A helix lying across strands and loops must solve two chemical problems: fitting its side chains to an uneven surface, and finding partners for the polar groups it takes out of water. The site here, on a CENP-V/GFA domain-containing protein from Alphaproteobacteria, presents both, and the starting minibinder of 91 residues meets it mainly with helix 3. All structures and binding outcomes are predictions drawn from modeled interfaces, not measurements.

Target sequence: MTTSTHILRPAGYCHCGAVQVDLELSKAPDELRLRACQCGFCRPRGVRTIADSEGRAIIRASGPGALNRYRFGLRLADYLLCANCGTYVAAVQPDERPIAVVNVGGLGVPEFEGREPEPVNYANETPDERLARRRSYWMPIDIVHPATSGKAA

Starting binder: SLEGMSLEEQLEAIKELAEYYLKNGLKEFEDALQKLYNLFMSTWKEYKEAKKRGASKKEIEVLRQDLIFYIIMLSGQIERIKREQARRAAQ

Predicted structure:
Amino acid sequence: MTTSTHILRPAGYCHCGAVQVDLELSKAPDELRLRACQCGFCRPRGVRTIADSEGRAIIRASGPGALNRYRFGLRLADYLLCANCGTYVAAVQPDERPIAVVNVGGLGVPEFEGREPEPVNYANETPDERLARRRSYWMPIDIVHPATSGKAA
Amino acid sequence: SLEGMSLEEQLEAIKELAEYYLKNGLKEFEDALQKLYNLFMSTWKEYKEAKKRGASKKEIEVLRQDLIFYIIMLSGQIERIKREQARRAAQ
Repeated sequence: MTTSTHILRPAGYCHCGAVQVDLELSKAPDELRLRACQCGFCRPRGVRTIADSEGRAIIRASGPGALNRYRFGLRLADYLLCANCGTYVAAVQPDERPIAVVNVGGLGVPEFEGREPEPVNYANETPDERLARRRSYWMPIDIVHPATSGKAA
Repeated sequence: SLEGMSLEEQLEAIKELAEYYLKNGLKEFEDALQKLYNLFMSTWKEYKEAKKRGASKKEIEVLRQDLIFYIIMLSGQIERIKREQARRAAQ
């Protein structure tokens, strides 16, 4: 039996283009849960995310300083923001093998536009419950940038 | 399509496409494309100079990977512009 792989390359961009994201999905986009976290960060910003634990994301940043890592609450994840335009790209649980949830709403990923997201509320999770949920659902990621980025001509 | 081209052919092709869309694209994406183009051209110059002076295989491979990165990023921005132009033309 062959598992279908859906490649979105690119899937989306921050507004200024300094960050691009590819998605390699194990199932069709419309078969993935589209979630709207109701926390104070996500809700007012209209955040809509996906993940696919059998998939992979590649976050291409134009340089090592192109992404700011923002932490709040339990401080168990880095919220990746474009350092230039402020687009929220993904939340990353740092680890030897980092995992992420991708903000397809903020990245303008067409395959997820027009869908009603599922509202979710994780406010009452303990740190252990949060980590366990993320390990079961969030997707492997790679964050890449040029080795020589930022050099003057 | 850039598939099947040598790196040098891809570099020339993407340069021409990027220059075309810097002139004929959309104002709202111009800064993104210009910044990537400048980084790409600077890295390509460095690559040519490294090859000319006989730099180590390691240094040349780093620069090749950076150029491949910029080809991918430039292609993505060009596709973004093309899609938006097509969307506006259909309205």

## Trial 1: A32E/R80E

The predicted effect of A32E/R80E is strongly negative. In the parent sequence, Ala32 on helix 2 grazes the target, while Arg80 on helix 3 rests against target Tyr13 and hydrogen bonds to the backbone of Cys14 and His15. Glutamate cannot donate such bonds, a plausible cost, but the variant has no reliable pose to inspect.

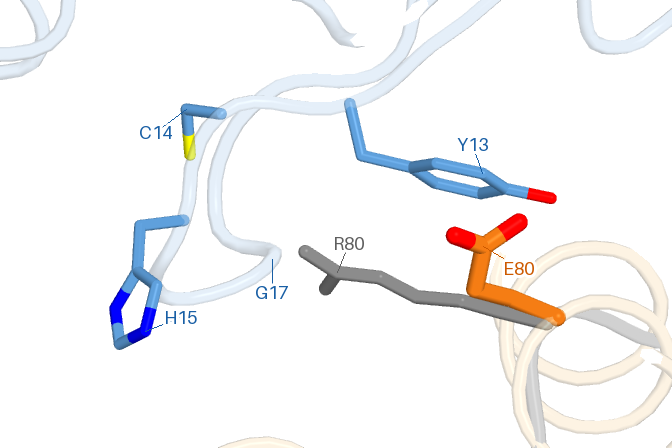
R80E overlaid on the parent pose near target Tyr13, Cys14 and His15, with the old side chain gray, the new orange and target residues blue. Throughout, dashed lines are the polar contacts of just the one model drawn; the text goes by what most predictions agree on, which may be fewer bonds.

## Trial 2: G76F/R80Y

G76F/R80Y has a large negative predicted effect. The backbone of binder Gly76 hydrogen bonds to target Tyr13, an approach that a phenyl ring may obstruct, and Arg80 is again replaced. With no dependable complex modeled, the cause remains uncertain.

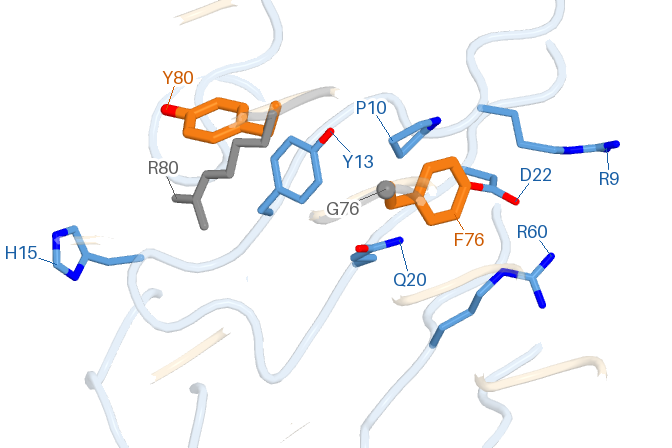
G76F/R80Y overlaid on the parent pose near target Tyr13, His15 and Gln20.

## Trial 3: A32D/S42E

For A32D/S42E, the prediction is negative. Binder Asp32 reaches target Cys16, while Glu42 finds no lasting partner. Binder Gln77 and Arg80 also engage Cys16, but the bond from Gly76 to target Tyr13 disappears, suggesting an unfavorable shift of helix 3.

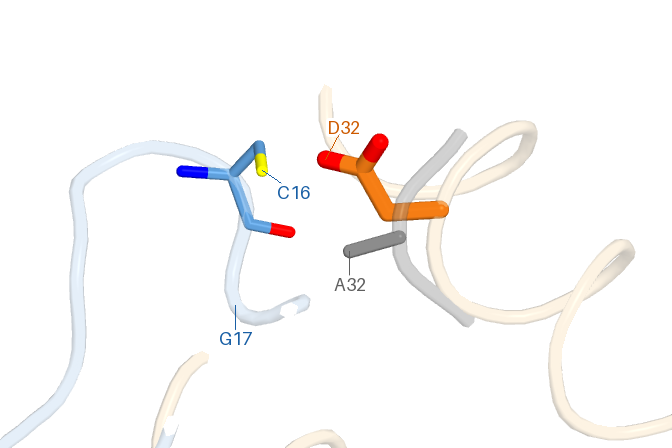
A32D beside target Cys16 and Gly17.

## Trial 4: D66N/Y70F

D66N/Y70F has a positive predicted effect and becomes the parent sequence. Both helix 3 residues still touch target Pro146, and Asn66 keeps the backbone bond to Ala147 while losing those to Thr148. Elsewhere, binder Glu46 bonds to target Ser149, and Met73 reaches target Ser62. Shedding a charge and a hydroxyl may make burial against proline easier, though neither mutation is tested alone.

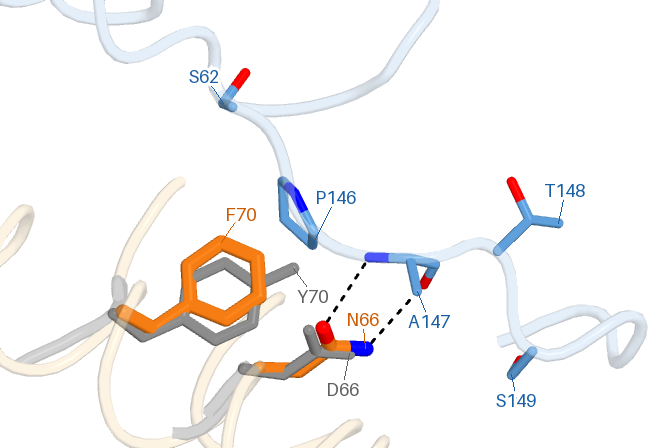
D66N/Y70F beside target Pro146, Ala147 and Thr148.

## Trial 5: A32F/E46D

With A32F/E46D, the predicted effect is negative. Binder Phe32 spreads over target Gly17, Ala18 and Ser62, but the shorter Asp46 loses the bond to target Ser149, and Met73 leaves target Arg60. These losses may outweigh the added surface.

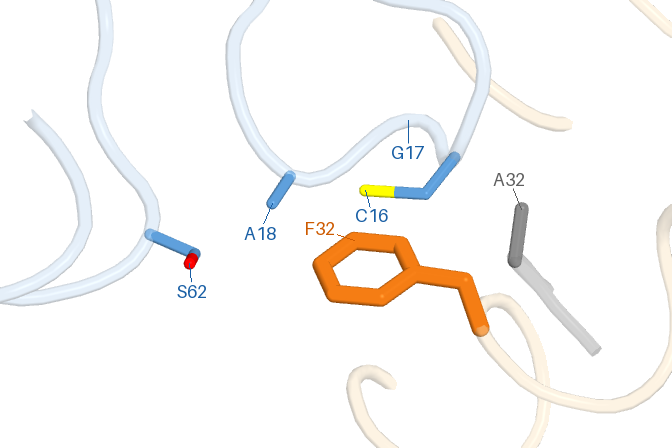
A32F beside target Gly17, Ala18 and Ser62.

## Trial 6: E79L

E79L is positive in the prediction and joins the parent sequence. Glu79 on helix 3 only brushes target Tyr13, and leucine brushes Arg9 and Pro10 as well. Such light contacts explain little, although a nonpolar side chain may suit the neighboring proline and aromatic rings.

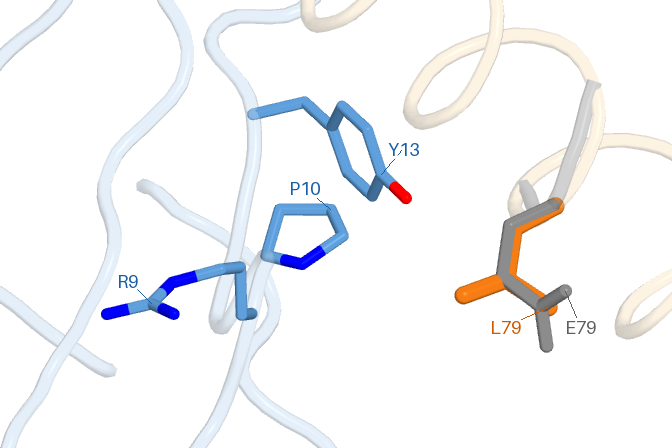
E79L near target Arg9, Pro10 and Tyr13.

## Trial 7: I72F/R80K

The prediction for I72F/R80K is strongly negative. Binder Phe72 meets target Arg60 as isoleucine did. Lys80 keeps the backbone bond to target His15 but loses Cys14, and binder Gly76 releases target Tyr13, despite new contacts nearby. Lysine preserves charge, yet its amine probably cannot bridge backbone groups as arginine's broad guanidinium does. The bulkier Phe72 may also contribute.

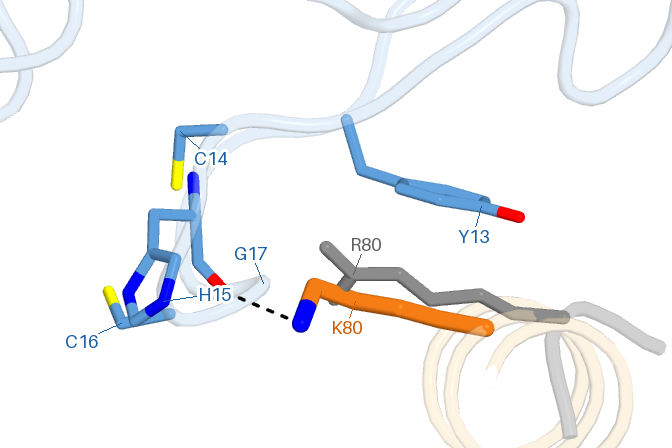
R80K beside target Tyr13, Cys14, His15 and Gly17.

## Trial 8: A32V/M73D

A32V/M73D produces a large negative predicted effect. Binder Met73 normally lies against target Gln20, Arg60 and Ser62. Aspartate offers less reach and a charge that is costly to bury, but no trustworthy pose emerges, and the role of Val32 is unresolved.

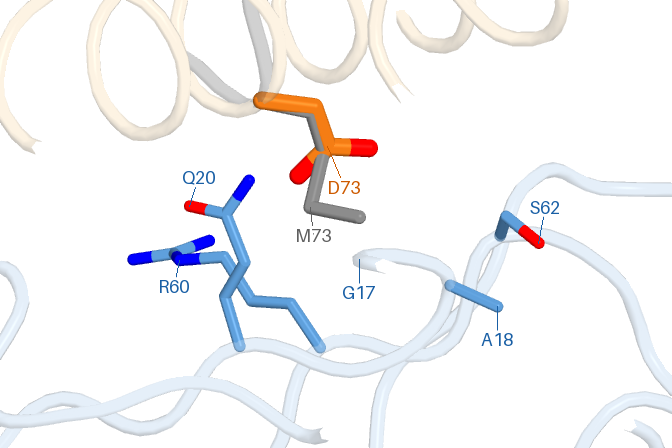
M73D overlaid on the parent pose near target Gln20, Arg60 and Ser62.

## Trial 9: M73N

M73N alone is strongly negative in the model. Binder Asn73 retains the backbone bond and side-chain contact with target Gln20 but loses Arg60 and Ser62. Even without a charge, a short polar side chain seems unable to replace methionine's long nonpolar one.

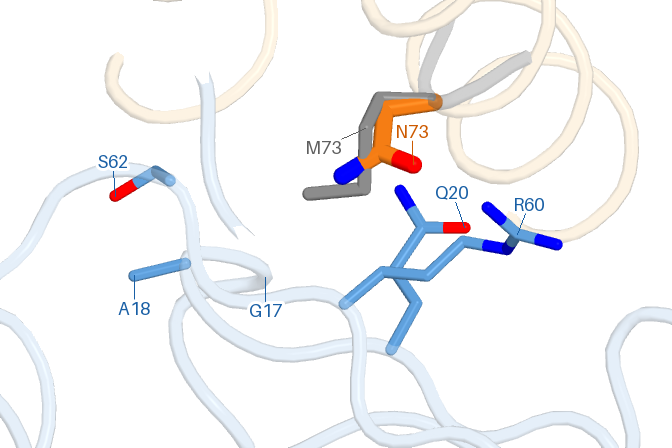
M73N near target Gln20, Arg60 and Ser62.

## Trial 10: A32Q/F70Y

The predicted effect of A32Q/F70Y is negative. Binder Gln32 settles against target Cys16 and Gly17, and the restored Tyr70 still touches target Pro146. No contact is lost to explain the result; either added polar group might be costly to shield from water.

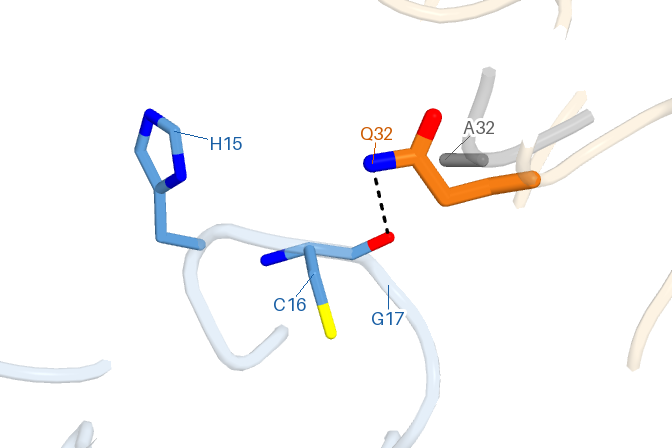
A32Q beside target Cys16 and Gly17.

## Trial 11: F29H/F69I

F29H/F69I gives a positive predicted effect, and both mutations enter the parent sequence. Binder position 29 has no persistent target contact before or after. Ile69 keeps target Val144, His145 and Pro146 but gives up Arg60, Ala61 and Ser62, while binder Met73 gains Ala61. The smaller residue may let methionine seat better, though an indirect contribution from His29 remains possible.

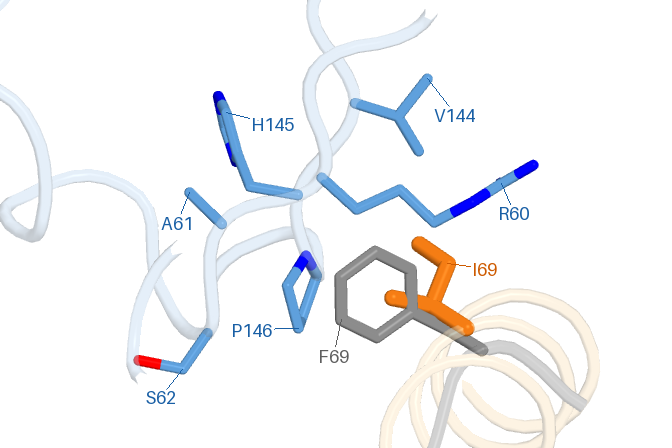
F69I near target Arg60, Ala61, Ser62, Val144, His145 and Pro146.

## Trial 12: R83Q

For R83Q, the predicted effect is negative. Arg83 on helix 3 hydrogen bonds to the backbone of target Pro10. Glutamine, apparently too short, loses this link, and binder Arg80 also lets go of target His15.

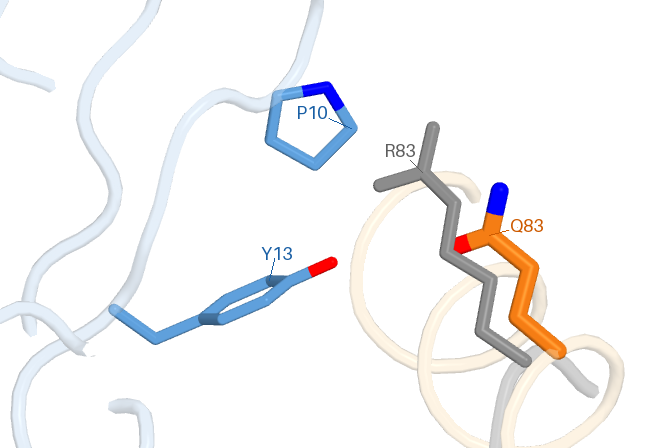
R83Q near target Pro10 and Tyr13.

## Trial 13: I69W/I72Y

A large negative effect is predicted for I69W/I72Y. Binder Trp69 reaches target Arg60, Ala61 and Ser62 but leaves Val144, and Tyr72 adds a hydrogen bond to target Arg9. Meanwhile, binder Met73 loses Ala61 and Ser62. The larger rings appear to gain contacts at methionine's expense.

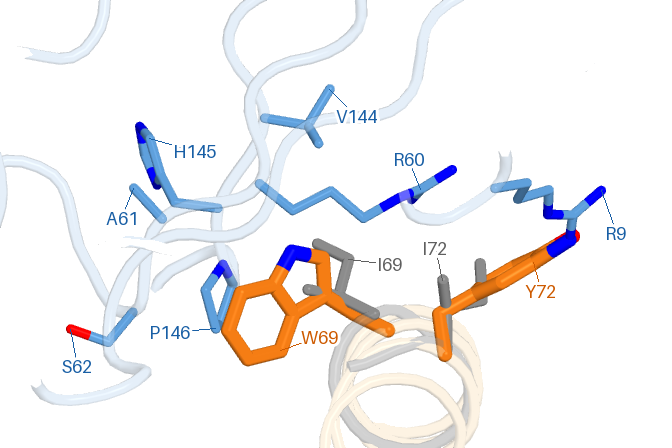
I69W/I72Y near target Arg9, Arg60, Ala61, Ser62 and Val144.

## Trial 14: V62E/Q77H

V62E/Q77H is sharply negative in the prediction. Both helix 3 positions previously skimmed the target; now Glu62 bonds to the backbone of target Ser149, and His77 to that of Gly17. The contacts do not account for the decline, but new hydrogen bonds need not repay the cost of displacing water.

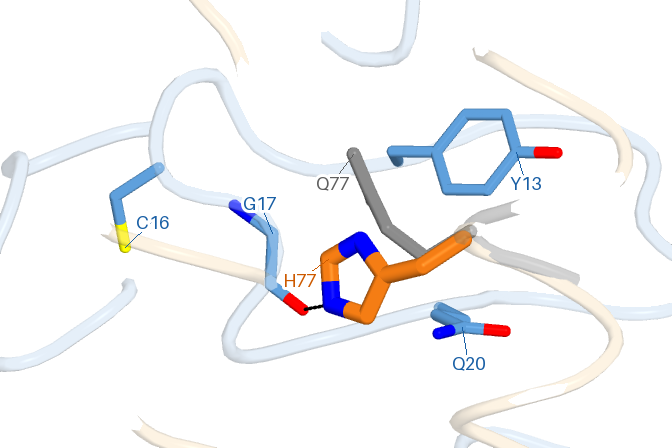
Q77H near target Cys16, Gly17 and Gln20.

## Trial 15: I69M

I69M has a negative predicted effect. Binder Met69 touches target Val144, His145 and Pro146 just as isoleucine does, so the contacts offer no explanation. The branched, less flexible isoleucine may simply fit more snugly.

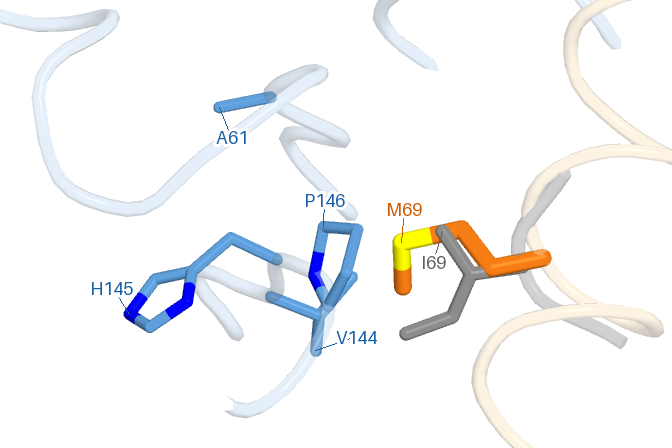
I69M beside target Val144, His145 and Pro146.

## Trial 16: R83V

With R83V, the prediction is negative. Binder Val83 has no side-chain donor and loses the bond to target Pro10. Together with the glutamine result, this suggests that the position needs both length and a hydrogen-bond donor.

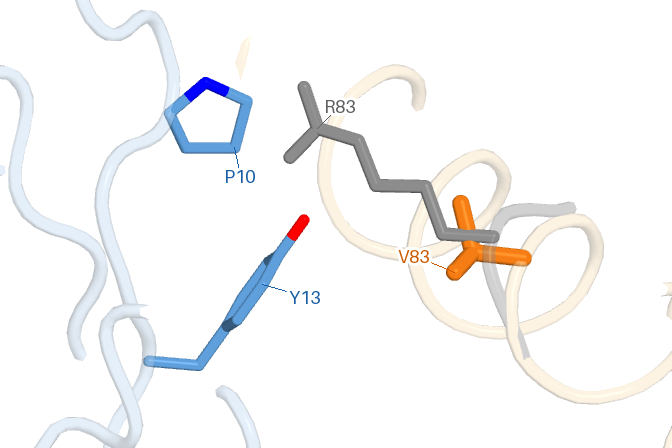
R83V near target Pro10 and Tyr13.

## Trial 17: M73L

The predicted effect of M73L is negative, though milder than that of M73N. Binder Leu73 keeps target Gln20, Arg60 and Ser62, but loses Ala61 and the backbone bond to Gln20. Nonpolar character apparently helps, while methionine's unbranched reach completes the fit.

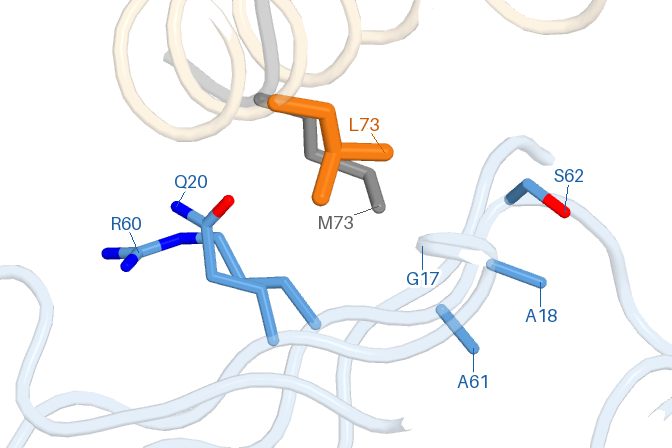
M73L near target Gln20, Arg60, Ala61 and Ser62.

## What the target wants

The best design carries F29H/D66N/F69I/Y70F/E79L. It is predicted to bind far better than the starting binder, with a confidently modeled interface.

Final binder: SLEGMSLEEQLEAIKELAEYYLKNGLKEHEDALQKLYNLFMSTWKEYKEAKKRGASKKEIEVLRQNLIIFIIMLSGQILRIKREQARRAAQ

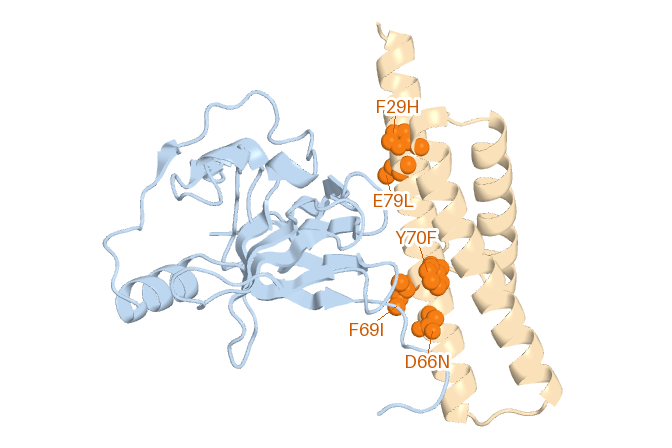
The final complex, with the target pale blue, the binder pale orange and side chains that differ from the start as orange spheres.

The predictions favor an interface carried by helix 3, with a nonpolar center and hydrogen bonds at either end. At the center, binder Met73 spans target Gln20 and Arg60 through Ser62, and Ile72 adjoins Arg60. Compact binder Ile69 and nonpolar Phe70 cover the target's Val144 to Pro146 stretch, with neutral Asn66 bonding to the Ala147 backbone. At the other end, they favor binder Gly76 close to target Tyr13, leucine at 79, and long donors, Arg80 and Arg83, reaching the target backbone at Cys14, His15 and Pro10.

They disfavor replacing either arginine, shortening Met73 or making it polar, and substituting methionine at 69. Aromatic bulk at binder positions 69, 72 and 76 and larger residues at 32 also look best avoided, although that evidence comes from paired mutations. Added contacts alone are a poor guide here: the predictions favor preserving the fit around binder Met73 and the bonds to the target's backbone.